Student: What surface does this nanobody cover on its target, the universal stress protein UspA from Haloferax?

Target: MYHTVLVPTDGSARSRAAARRAIDLAGVYGASIHALAVIDTADLGLWTASDVPVERVQASLRDDAEMAVEEVASLAADAGVPCETAVRIGVPYREILDATAEADADLVVMATHGRTGLEHAVLGSTTERVVRLSDVAVLTVRE

Starting nanobody: QVQLQESGGGLVQAGGSLRLSCAASGNIEDFRIMGWYRQAPGKEREFVAAIYRFGSTIYADSVKGRFTISRDNAKNTVYLQMNSLKPEDTAVYYCASELGTYWGQGTQVTVSS

Predicted starting complex, target first:
Amino acid sequence: MYHTVLVPTDGSARSRAAARRAIDLAGVYGASIHALAVIDTADLGLWTASDVPVERVQASLRDDAEMAVEEVASLAADAGVPCETAVRIGVPYREILDATAEADADLVVMATHGRTGLEHAVLGSTTERVVRLSDVAVLTVRE
Amino acid sequence: QVQLQESGGGLVQAGGSLRLSCAASGNIEDFRIMGWYRQAPGKEREFVAAIYRFGSTIYADSVKGRFTISRDNAKNTVYLQMNSLKPEDTAVYYCASELGTYWGQGTQVTVSS
């Protein structure tokens, strides 16, 4: 039986599919959703050669991350499932594990792969690390 | 791999407008960031504009208010609407994904006074 389901999203179709599955499960168990987007600090590094101020890059990345979690919240609301949202900055797998503990989540639902789909492994690197290191159950959703 | 193809460049007089298009071979929803860069002769390539998956945008100060980046996921295409063009905007414009992980071949924009 689950009470709080952590749902990482990067706004991709793959993460949206995982979010839909999580919302279905939460509806069955009377659980709530904690939607999380992580601004990857490696993505901030991509902008270092740019003449755009770092504060503007961070604000824009936060705006986009907020839209991603708001999408999950909208899907949850349509299904009558309570949802809270959060945006964090850091290393994705670490922030997912930390948020899981902080929210007292008892399930993590995430896609097998992240935003690009260009990886050749069975699981994306973030998902693989969350599965290996999680103290709670992890459900991986194939697209 | 991802292939990006720009179009819409050309010769235009100062004050005019052009719309650039960037068609992608892969699904642009899989990329967090799509954008445009430009390179004038003898200068380094510089950032112009980017758009995130959900539509948040960022612009270089030199083009802010004059250029608009947009995306059409159904057509798998990113656009750059360039208004109030100046001779200083003359450059080869490149489409890029993930801030330059993949590049197009470029399209020439020439703004005459």

Tutor: It covers a hydrophobic patch around target W47 and V52, a helical face including S60, L61 and D64, and the loop at G11 and S12. Numbering runs sequentially along each chain, without an antibody scheme. Nothing here is measured; structures and outcomes alike are computed predictions.

Student: Binder Y52, in CDR2, rests against target S60, L61 and D64. True or false: Y52->F strengthens binding.

Tutor: True, predicted binding improves, and this variant becomes the parent sequence. F52 keeps target S60 and L61, while binder D30 gains a hydrogen bond to the target's A13 backbone. The site may suit a ring without a polar hydroxyl.

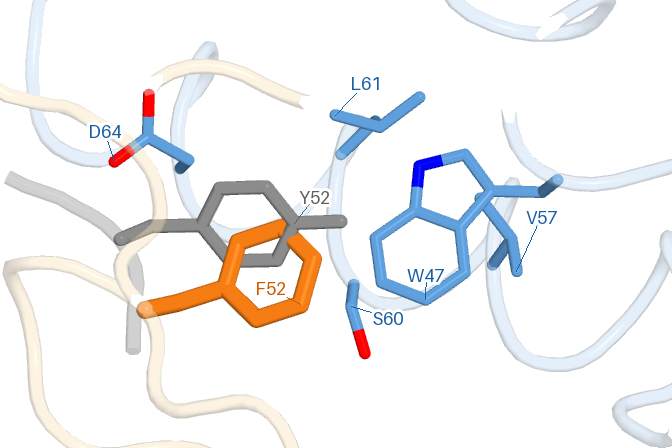
Y52->F near target S60, L61 and D64, with the old side chain gray, the new one orange and target residues blue. Each close-up shows one of several predicted models, with close polar atoms joined by dashes; the text goes by what most predictions agree on, which may be fewer bonds.

Student: Binder I58, also in CDR2, touches target V52, R56 and V57. Is I58->M likely to reinforce the interaction?

Tutor: No, it is predicted to stay about the same, so I58 remains. Methionine keeps those neighbors and adds target W47, but its flexibility may offset the extra packing.

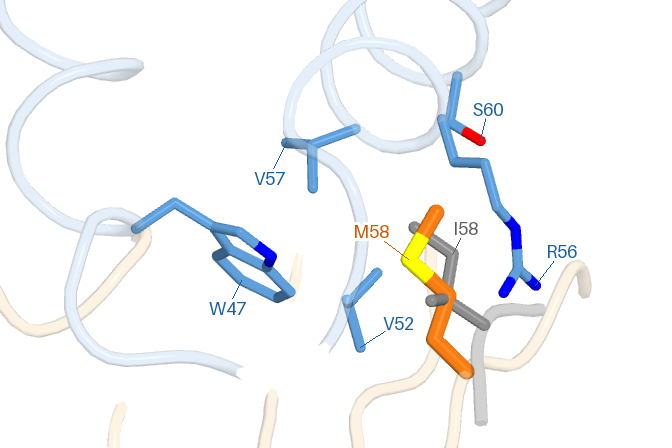
I58->M near target W47, V52, R56 and V57.

Student: Is binding worse or better with I58->Y at that same spot?

Tutor: Worse, in the prediction. Tyrosine touches target V52, P53 and R56 but loses V57, suggesting that the ring cannot settle where an aliphatic chain does.

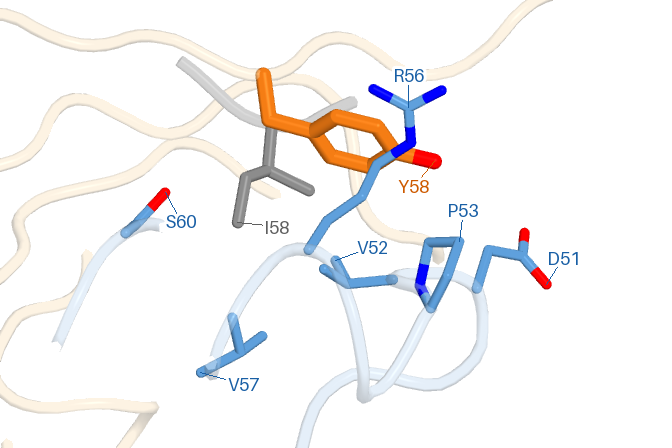
I58->Y near target V52, P53, R56 and V57.

Student: Binder F54 in CDR2 lies against target D64, M67 and E71. Does F54->A raise, lower or preserve binding?

Tutor: It raises predicted binding and joins the parent sequence. Alanine touches target D63, D64 and M67, and the backbones of binder R53 and A54 both hydrogen-bond to D64. Removing the ring probably lets the loop sit closer to this acidic helix.

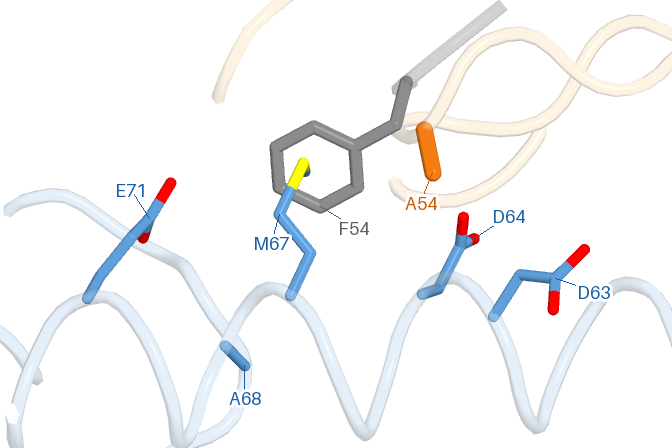
F54->A near target D63, D64, M67 and E71.

Student: In CDR2, binder S56 touches target S60, and binder Y59 grazes target V52. Do S56->K and Y59->L together raise binding?

Tutor: They don't; they lower predicted binding. K56 retains target S60 and forms a salt bridge with D63, while L59 finds no lasting partner. These contacts don't explain the decline, and neither replacement can be blamed alone.

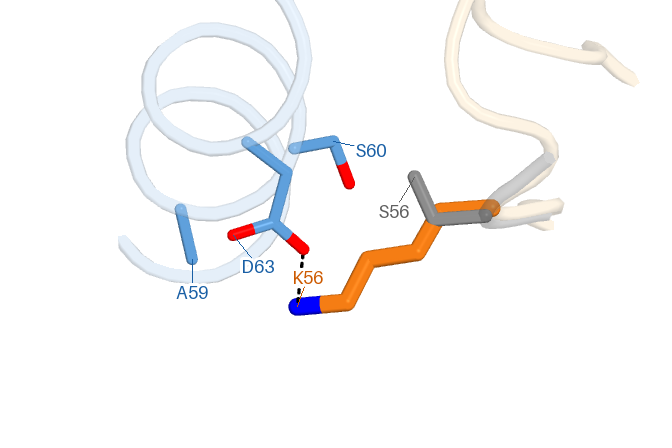
S56->K near target A59, S60 and D63.

Student: Binder F52 now sits against target W47, S60 and L61. True or false: F52->N strengthens binding.

Tutor: False; predicted binding gets much weaker. Asparagine hydrogen-bonds to target S60 but gives up W47 and L61, and both backbone bonds to target D64 disappear. A small polar group apparently cannot substitute for the ring's packing.

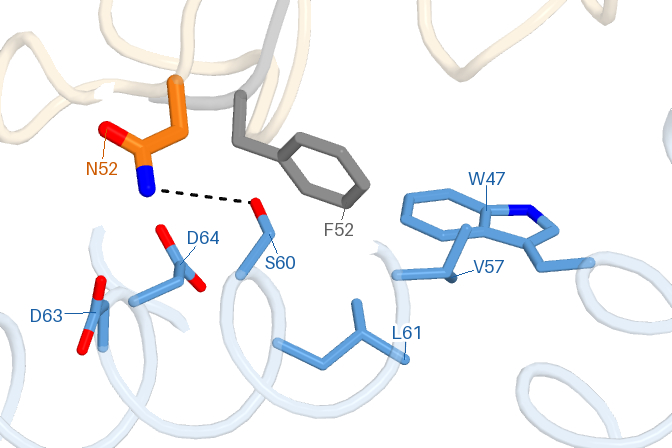
F52->N near target W47, S60, L61 and D64.

Student: Is replacing that same ring through F52->P likely to reinforce the interaction?

Tutor: No, it is predicted to undermine it. The binder shifts, proline touches only target S60, and the backbone bonds to target D64 are again lost. Proline probably lacks the reach and may also constrain the loop.

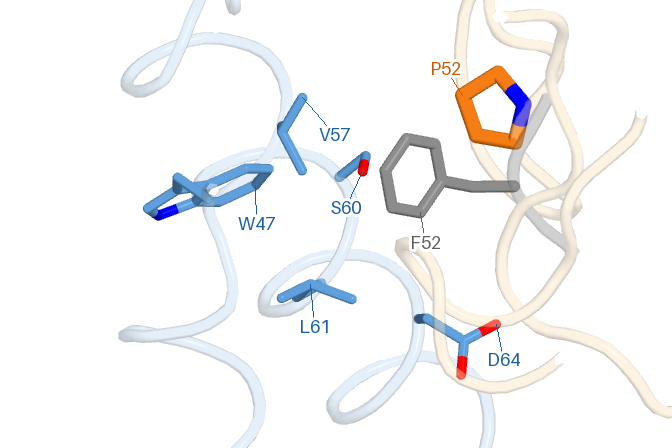
F52->P near target W47, S60 and L61.

Student: Binder R32 in CDR1 forms a salt bridge with target D43 and touches L61 and the like-charged R115. Binder I58 still meets target V52, R56 and V57. Is binding worse or better with R32->F plus I58->L?

Tutor: Better, as modelled, and both enter the parent sequence. L58 adds target W47 to the old contacts, while F32 has no consistent partner. Leucine's fit or relief of repulsion from target R115 could be responsible, but the pair doesn't separate them.

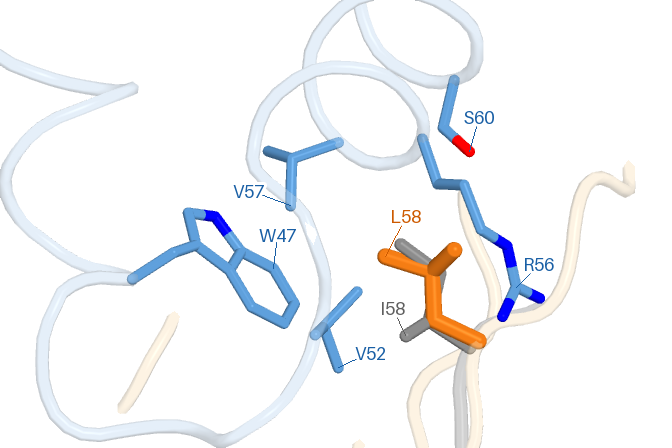
I58->L near target W47, V52, R56 and V57.

Student: Binder L58 now nestles among target W47, V52, R56 and V57. Does L58->F raise, lower or preserve binding?

Tutor: It lowers predicted binding sharply. Phenylalanine keeps target V52 and R56 but trades W47 and V57 for P53. This resembles tyrosine at that position, suggesting that shape matters beyond hydrophobicity.

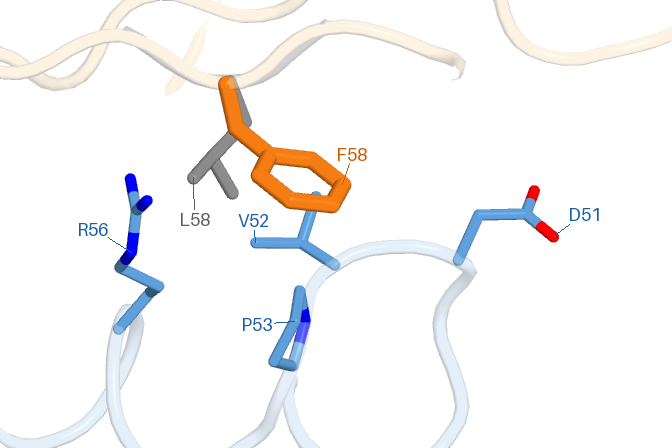
L58->F near target V52, P53 and R56, with the old binder laid onto the new pose.

Student: Binder F52 contacts target W47, S60, L61 and D64 in this parent sequence. Does F52->L raise binding?

Tutor: It doesn't; computed binding falls greatly. Leucine holds target S60 and L61 but loses W47 and D64. Though nonpolar, it seems unable to span the surface that the flat ring covers.

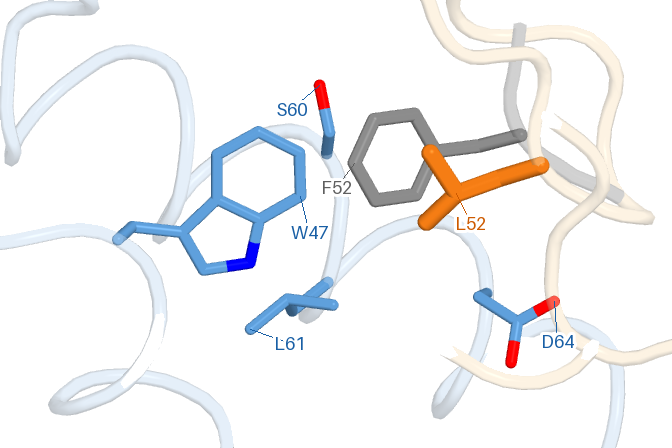
F52->L near target W47, S60, L61 and D64.

Student: Binder L58 touches target W47, V52, R56 and V57, and binder L99 in CDR3 touches target L46 and W47. True or false: L58->V with L99->M strengthens binding.

Tutor: False; modelled binding is far weaker. V58 retains only target V52 and R56, while M99 meets target W47, S50 and V52. The binder shifts, and its F47 and F52 both lose target W47. Disrupted packing around that tryptophan is a plausible cause, though either replacement could contribute.

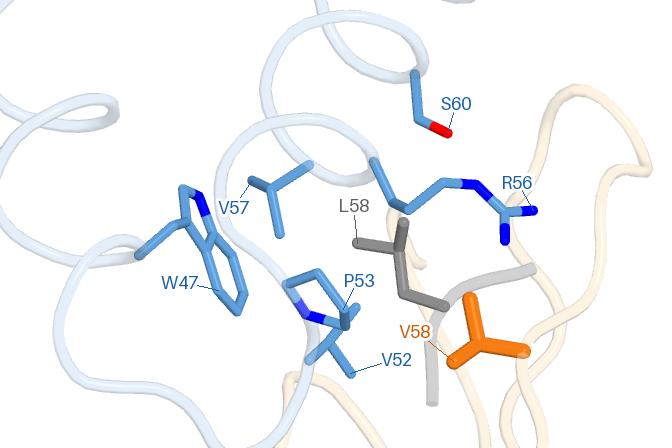
L58->V near target W47, V52, R56 and V57.

Student: Binder F52 and L58 both lean on target W47 and the helix beside it. Are F52->Y and L58->V together likely to reinforce the interaction?

Tutor: No, they are predicted to undermine it severely. The binder cannot be placed reliably, so there are no contacts to explain the result or apportion blame.

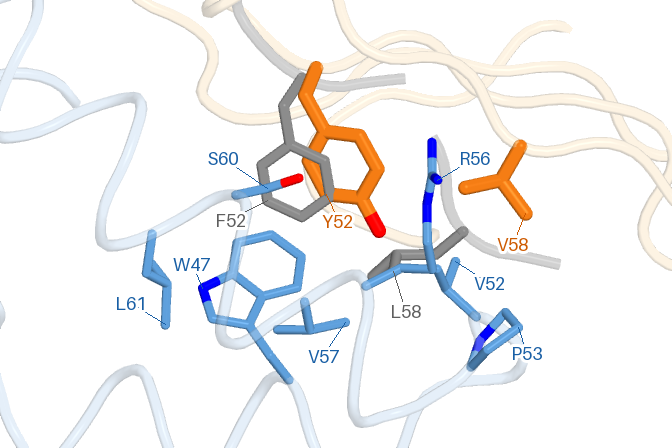
L58->V and F52->Y with target W47, V52, V57, S60 and L61.

Student: Binder D30 in CDR1 touches target S12 and hydrogen-bonds to the A13 backbone. Is binding worse or better with D30->E?

Tutor: Worse, by prediction. Glutamate keeps the backbone bond and gains a salt bridge with target R16, but loses S12. The shorter aspartate may fit more closely against this loop.

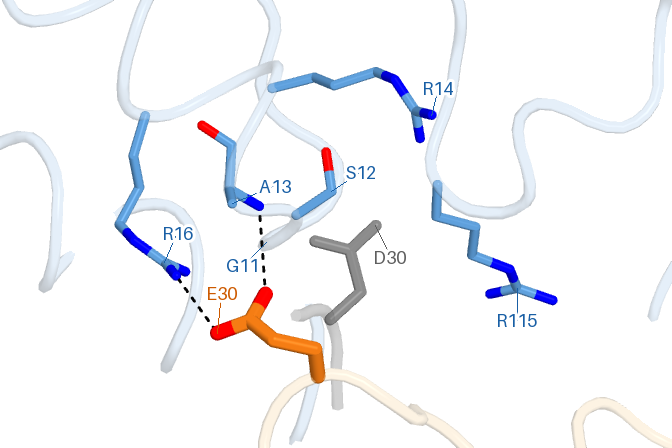
D30->E near target S12, A13 and R16.

Student: Binder F52 covers target W47, S60, L61 and D64, and binder L58 covers target W47, V52, R56 and V57. Does F52->W with L58->H raise, lower or preserve binding?

Tutor: It greatly lowers expected binding. In a shifted pose, W52 meets target V52, R56 and S60, and H58 meets target V52 and P53. Neither reaches target W47, which binder F47 also loses. Tryptophan's bulk, histidine's polar ring or both may be at fault.

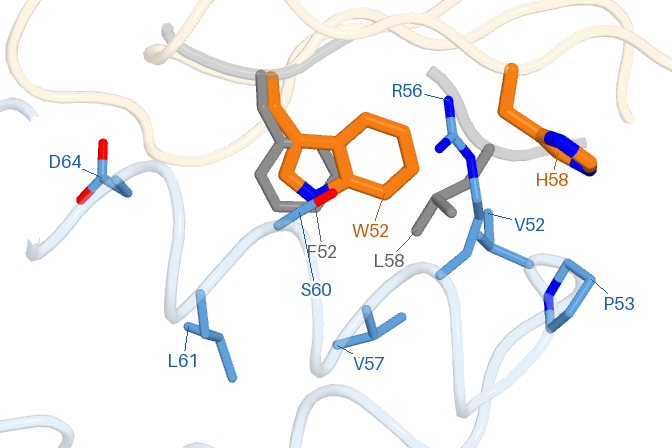
F52->W and L58->H near target V52, P53, R56 and S60.

Student: Binder T57 in CDR2 only brushes target R56. Does T57->S raise binding?

Tutor: It doesn't; it lowers predicted binding. Serine makes the same glancing contact, but binder A54 loses target M67, and binder S56 loses its packing against target S60 and its hydrogen bond to D63. Threonine's branched side chain may help hold CDR2 in shape.

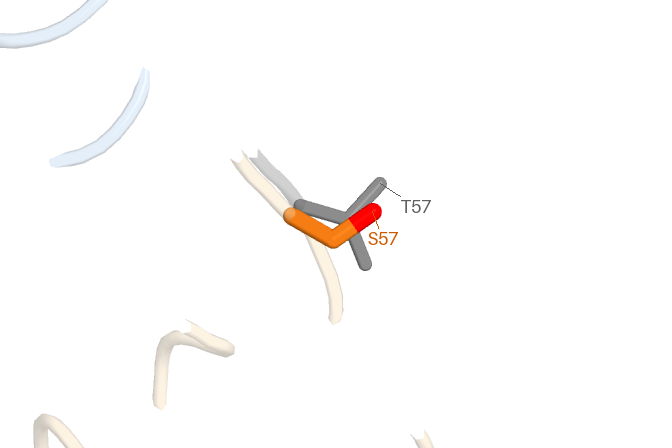
T57->S, with no target residue close enough to be drawn.

Student: Which design comes out best overall?

Tutor: The one carrying R32->F, Y52->F, F54->A and I58->L. It is predicted to bind far better than the starting nanobody, with a confidently modelled interface.

Final nanobody: QVQLQESGGGLVQAGGSLRLSCAASGNIEDFFIMGWYRQAPGKEREFVAAIFRAGSTLYADSVKGRFTISRDNAKNTVYLQMNSLKPEDTAVYYCASELGTYWGQGTQVTVSS

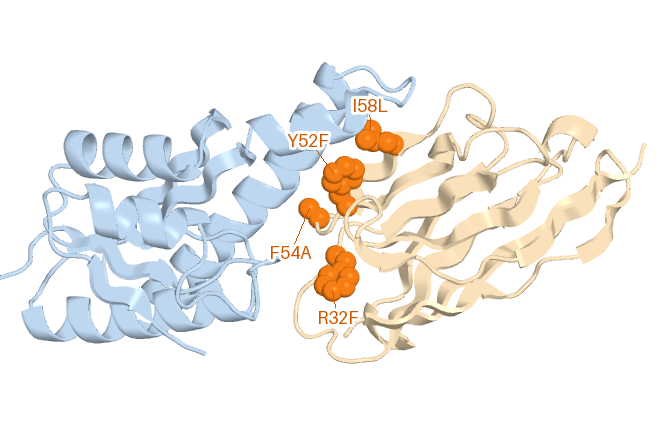
The whole final complex, with the target pale blue, the binder pale orange and side chains that differ from the start as orange spheres.

Student: What does this target want from a binder?

Tutor: The predictions favor nonpolar packing around target W47, supplied by binder F47 in the framework, F52, L58 and L99. Position 52 does best with phenylalanine. Position 58 suits an aliphatic chain such as leucine, isoleucine or methionine, although leucine's gain appears only alongside R32->F.

Along the helix, they favor a small alanine at binder position 54, with backbone hydrogen bonds from R53 and A54 to target D64, and threonine retained at 57. Around the edges, binder D30 bonds to the target's A13 backbone, while binder R53 and E98 form salt bridges with target E71 and R115, respectively.

They disfavor aromatic rings at binder position 58, removing the ring at 52 and lengthening the acid at 30. A new salt bridge is no guarantee of progress either, since several variants gain one and are still predicted to bind less well.